# Substitutions in a nanobody designed against RelE

The target is the bacterial addiction module toxin RelE: MLASLSLICYNSSTVWQIEFYRDKNGREPLTAFLNGFPFKTRARVVKLIDLLAAYGVLLKEPYTRQIKGKIRELRIKDNLGQVRVLYFTFTGRRIVLLHGFLKKTDKTPGREIALAEKRMKDFIERYGGKS

The starting binder is a nanobody, numbered sequentially: QVQLQESGGGLVQAGGSLRLSCAASEHTLDILALGWFRQAPGKEREFVAAIWRFSGFTYYADSVKGRFTISRDNAKRTQYLQMSSLKPEDTAVYYCAASRDMDKLLRASDYDYWGQGTQVTVSS

Predicted complex (target, then binder):
């Protein structure tokens, strides 16, 4: 998987722009979440984010899953648990990373989805007037 | 074959700012991360900062967090280190580096390509 993904990922210019959601205070909740992990865990998550940047909407199961409406989930296995990153795709080949959490069950808890939806709405309100 | 060249080093007073640039001679398909290291006289080369090439996510040594910012421009094959609130202990030769690895970025041995270095001197 790694060798295959590396070959495909690095043959393309970055086509999809990764954006980290920022709240009204300029804070990036996902960055804060990831900064709480050891480097090795962070690197595993970032590897999948870079894969998402390369493939965008073409990145499917088992790496991503639709959760609700536009909200999708990036799925990372790690020694610390099942790391999840909720995101959506936006116009102009943009991927907006909304929320990260550790998952204890197979089902994404409703409160995590609700938070991601709130952040997506906030993002769209601040940037959604552009085509 | 990849050649890295630093620029922007120099002499600066404590509290000042400096921006280092690092240009690559060519784009290789397998470079996944970019980094900066520094070496003070008589010391080992130490990690400063790294950036994952595609996502732009960053990681910093504790000694520079909040003062230094790494960035990159993939189209220009260039990475940058913006240094602010400089201290005399930041005095070192700064090296840019590039890695074909995403999982190991904290040691000099994790990097495949290196620049020649640029001197940064911070006067008290």

The site is largely helical, spanning RelE's Thr31 to Ala54, with strand residues Ile18 and Phe20 and loop residues Ile8 and Val15. All structures and effects here are computed, and none has been checked by experiment. The starting nanobody has no reliably predicted placement on RelE, so its residues have no assignable contacts.

## Step 1: Leu29Ser, Phe54Trp, Tyr59Arg

What happens when CDR1 gains a small polar residue, and CDR2 a larger ring and a positive charge?

Result: The predicted effect is negative. Placement remains uncertain, so contacts offer no explanation.

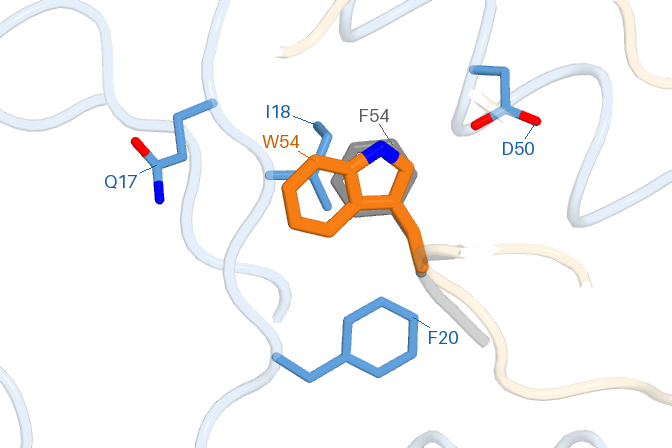
Phe54Trp near RelE's Ile18, Phe20 and Asp50, with the old side chain overlaid in gray, the new one orange and target residues blue. Dashes in these pictures mark polar contacts in a single prediction; the text counts only contacts that most of the models share.

## Step 2: Phe54Leu, Leu105Lys

How does the starting design respond to losing a CDR2 ring and gaining a CDR3 charge?

Result: The pair has a negative predicted effect, with no dependable binding position to interpret.

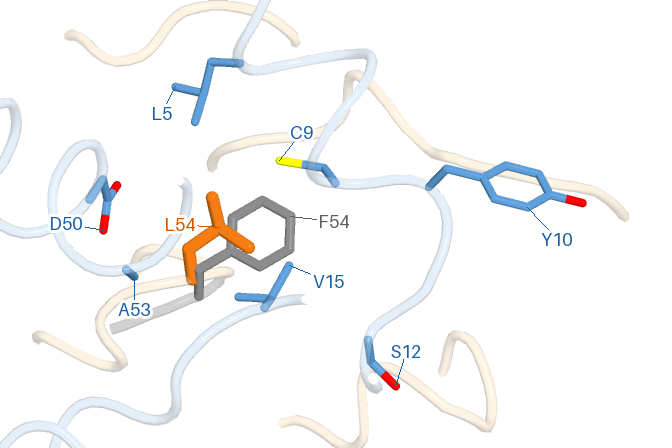
Phe54Leu near RelE's Cys9, Val15 and Asp50.

## Step 3: Leu29Phe, Asp112Asn

What if CDR1 gains an aromatic ring while aspartate 112 becomes a neutral amide?

Result: The predicted effect is neutral. Placement is still unresolved, and the starting design stays.

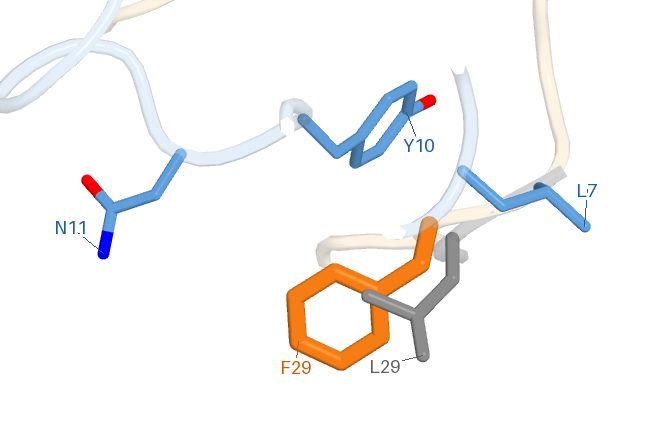
Leu29Phe near RelE's Leu7, Tyr10 and Asn11.

## Step 4: Leu32Ile, Ser55Arg

What comes of shifting a side-chain branch in CDR1 and replacing a small CDR2 serine with a long cation?

Result: Together they are negative in the prediction, and no trustworthy contacts emerge.

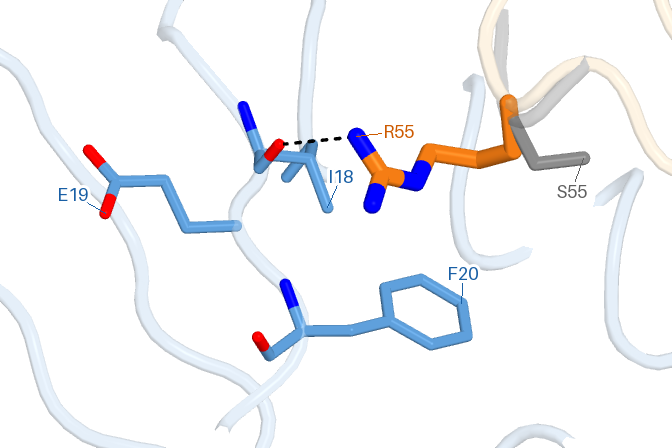
Ser55Arg, overlaid near RelE's Ile18, Glu19 and Phe20.

## Step 5: Leu29Glu, Ile31Leu, Ser55Phe

How does an acid and a rearranged hydrophobe in CDR1 combine with a new ring in CDR2?

Result: A negative effect is predicted, and the interface stays undefined.

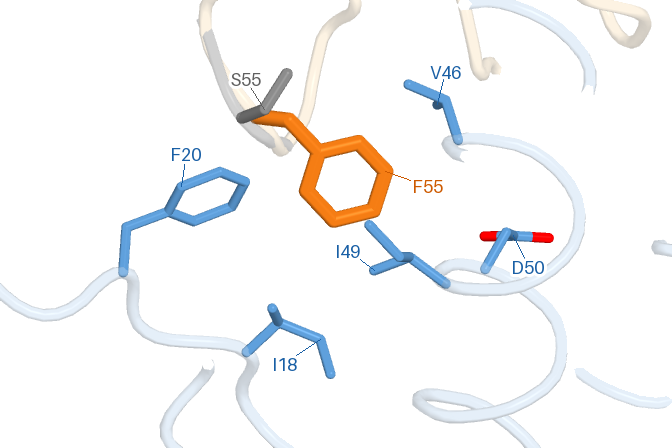
Ser55Phe, overlaid near RelE's Ile18, Phe20 and Asp50.

## Step 6: Leu29Ile, Phe57Asp

What if a conservative CDR1 substitution accompanies a CDR2 ring turning into a small acid?

Result: The predicted effect is again negative, without a settled complex to show why.

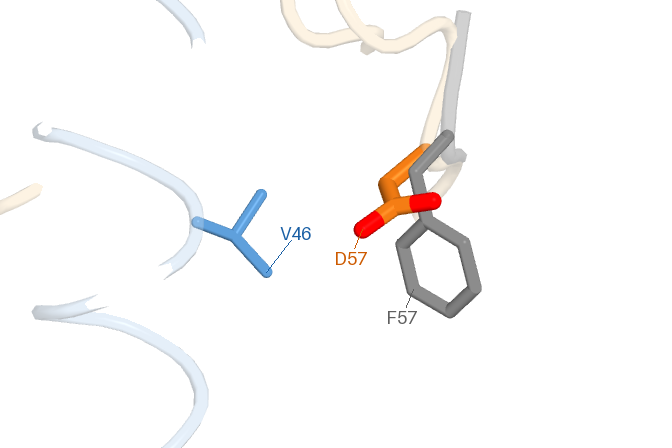
Phe57Asp, overlaid near RelE's Val46.

## Step 7: Phe54Pro, Leu106Ile

Proline constrains the CDR2 backbone, while isoleucine reshapes a CDR3 hydrophobe. How does the pair fare?

Result: The prediction shows a negative effect and leaves the orientation in doubt.

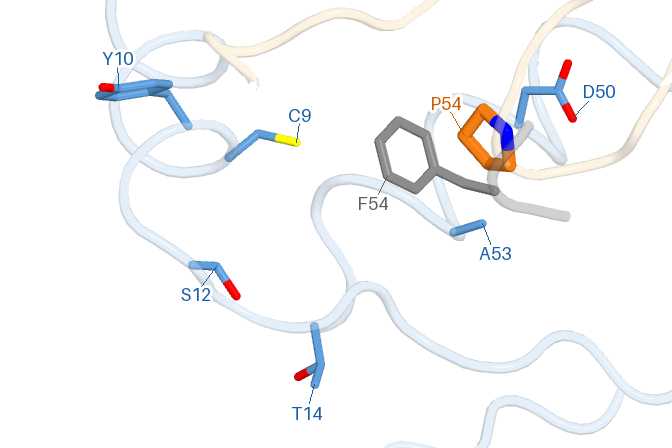
Phe54Pro near RelE's Cys9, Tyr10 and Asp50.

## Step 8: Leu29Lys, Phe54Val, Leu106Tyr

What follows from a charge in CDR1, a shorter hydrophobe in CDR2 and a ring in CDR3?

Result: Their predicted effect is negative, with no credible placement. The starting sequence remains the best design so far.

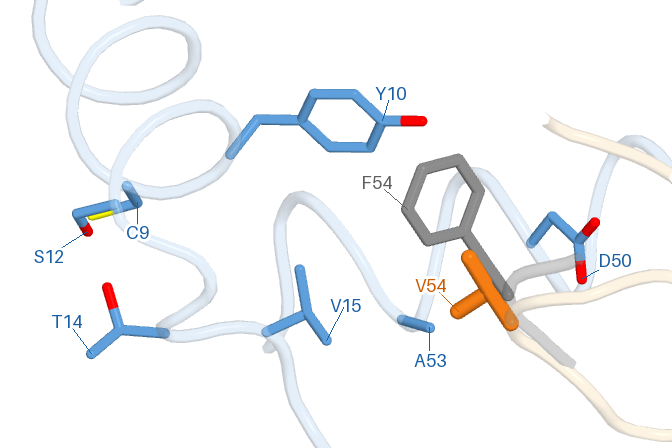
Phe54Val near RelE's Cys9, Val15 and Asp50.

## Step 9: Leu29Phe, Phe54Leu

What happens when CDR1's leucine and CDR2's phenylalanine trade identities?

Result: The predicted effect is strongly positive, and both substitutions carry forward. The nanobody now has a defined position, with Phe29 against RelE's Tyr10 and Leu54 against its Cys9 and Asp50. Flexible leucine may fit beside the helix more easily than a ring. Neither substitution gave a gain with its earlier partner, so they may need each other, or those partners may have masked a benefit.

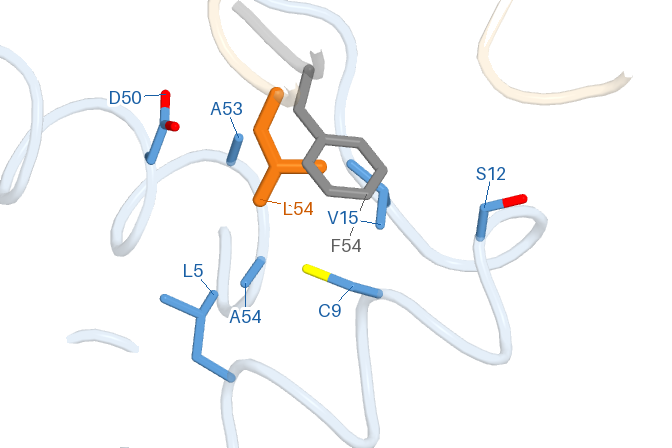
Phe54Leu near RelE's Cys9, Asp50 and Ala54.

## Step 10: Leu32Tyr, Leu34Gly, Arg107Lys

The binder's Leu32 touches RelE's Leu5, while its Leu34 and Arg107 make no consistent target contact. What does replacing all three do?

Result: The effect is predicted to be positive, and all three are kept. Tyr32 retains the Leu5 contact and hydrogen-bonds to the backbone of RelE's Leu5 and Ser6. Gly34 and Lys107 make no lasting contact. The binder's Leu54 gains a backbone hydrogen bond to RelE's Asp50, while its Met102 leaves RelE's Val46. The added bonds may contribute, but no substitution can be credited alone.

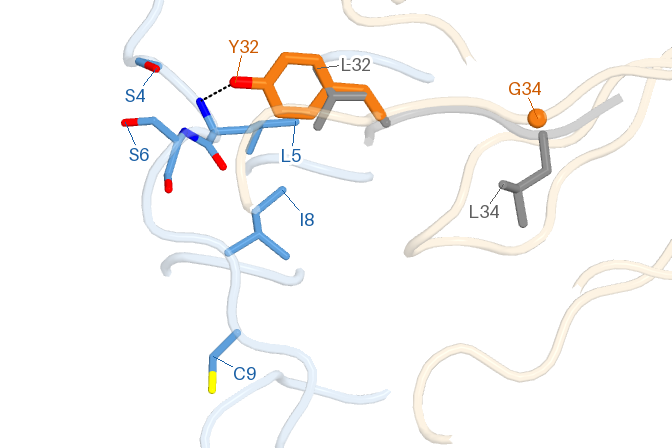
Leu32Tyr and Leu34Gly, with RelE's Leu5, Ser6 and Ile8.

## Step 11: Phe29Trp, Leu54Ile, Asp103Asn

The binder's Phe29 now touches RelE's Ile8. Leu54 lies against the target's Asp50, Ala53 and Ala54, with its backbone bonded to Asp50, and Asp103 forms a salt bridge with RelE's Lys47. How do three chemically similar replacements fare?

Result: The predicted effect is strongly negative. Trp29 meets RelE's Tyr10. Ile54 touches Cys9 and Asp50 but loses the hydrogen bond and both alanines, and uncharged Asn103 only grazes Phe39 and Lys47. Losing the two polar anchors is a plausible cause.

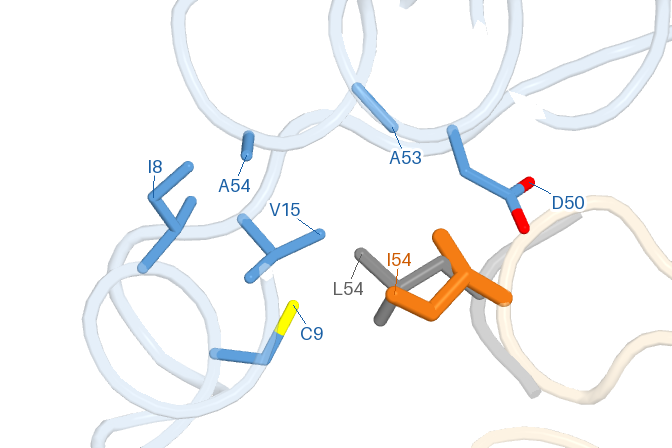
Leu54Ile near RelE's Cys9, Asp50 and Ala54.

## Step 12: Tyr32Asn, Asp101Ser

The binder's Tyr32 rests on RelE's Leu5 and bonds to the backbone there and at Ser6, while Asp101 has no regular target partner. What if both shrink?

Result: A positive predicted effect makes this the best design so far. Asn32 merely brushes RelE's Asp50, and Ser101 stays out of steady contact. However, the binder's Trp52 gains contact with Asp50, and its Met102 with RelE's Leu51. The loops may settle better on the helix, perhaps with less repulsion from Asp50 once Asp101 is gone. The tyrosine's bonds appear dispensable.

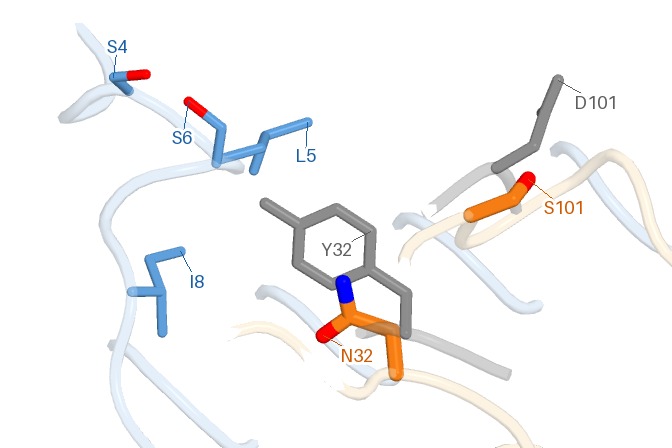
Tyr32Asn and Asp101Ser, with RelE's Leu5, Ser6 and Ile8.

## Step 13: Phe57Trp, Tyr59Trp

The binder's Phe57 nestles among RelE's Phe20, Thr31, Leu34, Arg42 and Val46, and Tyr59 lies against Phe39 and Arg42. What do larger rings do here?

Result: They have a large negative predicted effect. Trp59 keeps the same partners, but Trp57 loses Arg42. The binder's Phe29 picks up RelE's Tyr10, while Leu54 loses its Asp50 hydrogen bond and Ala54 contact, and Ser55 leaves Ile18. The added bulk probably displaces CDR2.

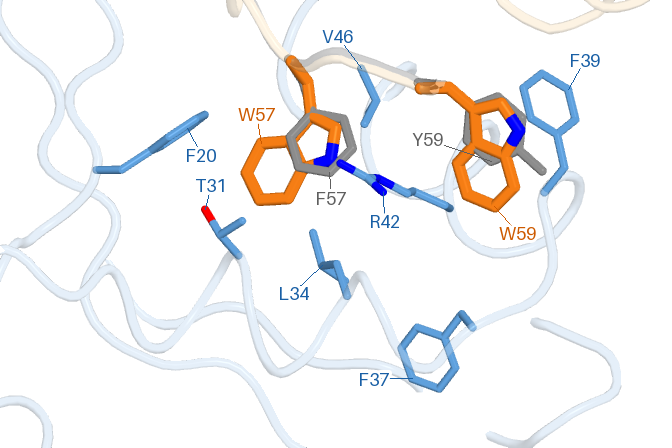
Phe57Trp and Tyr59Trp near RelE's Phe20, Phe39 and Arg42.

## Step 14: Trp52Lys, Asp103Phe, Leu106Tyr

The binder's Trp52 covers RelE's Phe39, Ala43, Val46 and Asp50. Asp103 touches Ala43 and pairs with Lys47, and Leu106 meets Phe39. What happens with lysine in CDR2 and two new rings in CDR3?

Result: The prediction is strongly negative, and the binder can no longer be placed reliably. Lysine probably cannot replace tryptophan's broad surface, and phenylalanine cannot form a salt bridge, though each substitution's share is unknown.

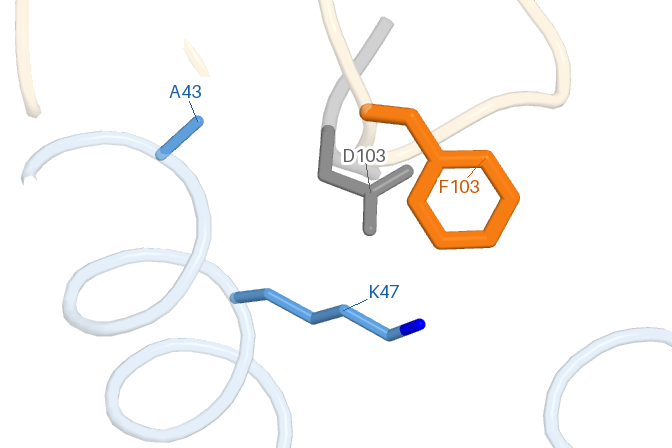
Asp103Phe, overlaid on the earlier complex near RelE's Ala43 and Lys47.

## Step 15: Phe29Met, Phe57Trp

The binder's Phe29 now has no persistent target contact, while Phe57 sits between RelE's Phe20 and the helical surface. What if the first becomes flexible and the second grows?

Result: A large negative effect is predicted. Met29 grazes RelE's Leu7, and Trp57 keeps all of phenylalanine's partners. Yet the binder's Ser55 loses Ile18, Met102 loses Leu51, and Asp103 no longer nestles against Lys47. Both Trp57 variants lose the Ile18 contact, suggesting that the larger ring disturbs its neighbors, although neither tests it alone.

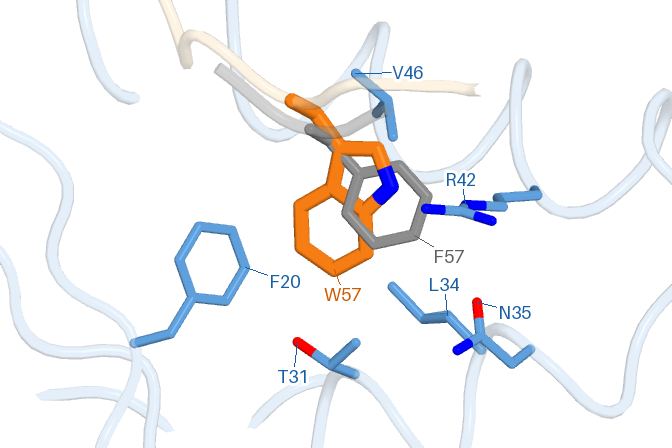
Phe57Trp near RelE's Phe20, Leu34 and Val46.

## Step 16: Asp103Glu, Leu105Asp

The binder's Asp103 touches RelE's Ala43 and bridges to Lys47, while Leu105 leans on Phe39. How does a longer acid fare alongside a new one?

Result: The predicted effect is strongly negative, and the placement becomes uncertain. Aspartate is likely a poor partner for Phe39's nonpolar ring. Glutamate preserves the charge at 103, but its extra length may spoil the geometry.

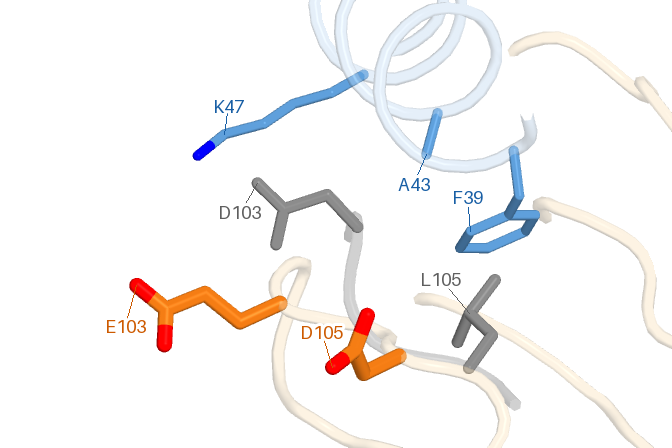
Asp103Glu and Leu105Asp, overlaid on the earlier complex near RelE's Phe39, Ala43 and Lys47.

## The resulting design

The best design overall comes from step 12 and carries Leu29Phe, Leu32Asn, Leu34Gly, Phe54Leu, Asp101Ser and Arg107Lys. It is predicted to be far better than the start, with a confidently modelled interface.

Its sequence is: QVQLQESGGGLVQAGGSLRLSCAASEHTFDINAGGWFRQAPGKEREFVAAIWRLSGFTYYADSVKGRFTISRDNAKRTQYLQMSSLKPEDTAVYYCAASRSMDKLLKASDYDYWGQGTQVTVSS

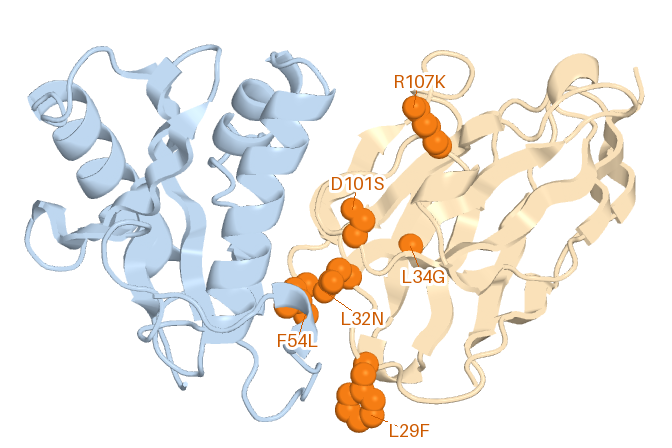
The whole final complex, with RelE pale blue, the nanobody pale orange and side chains that differ from the start as orange spheres.

## What RelE wants from a binder

The predictions favor an interface carried by CDR2 and CDR3. In CDR2, that means broad Trp52 over the target helix, Phe57 between RelE's Phe20 and Val46, and Tyr59 against Phe39 and Arg42. Leucine at 54 fits against RelE's Val15, Ala53 and Ala54, and small Ser55 touches Ile18. Both hydrogen-bond through their backbones to the target's Asp50, with Ser55 also using its hydroxyl.

In CDR3, the predictions favor a short acid at 103 for RelE's Lys47, flexible Met102 reaching Leu51, and leucines at 105 and 106 against Phe39.

They disfavor larger rings at binder positions 57 and 59, bulk at 55, charges at 52, 57 or 105, and replacing Asp103. Because every substitution came with others, these preferences remain inferences from combinations.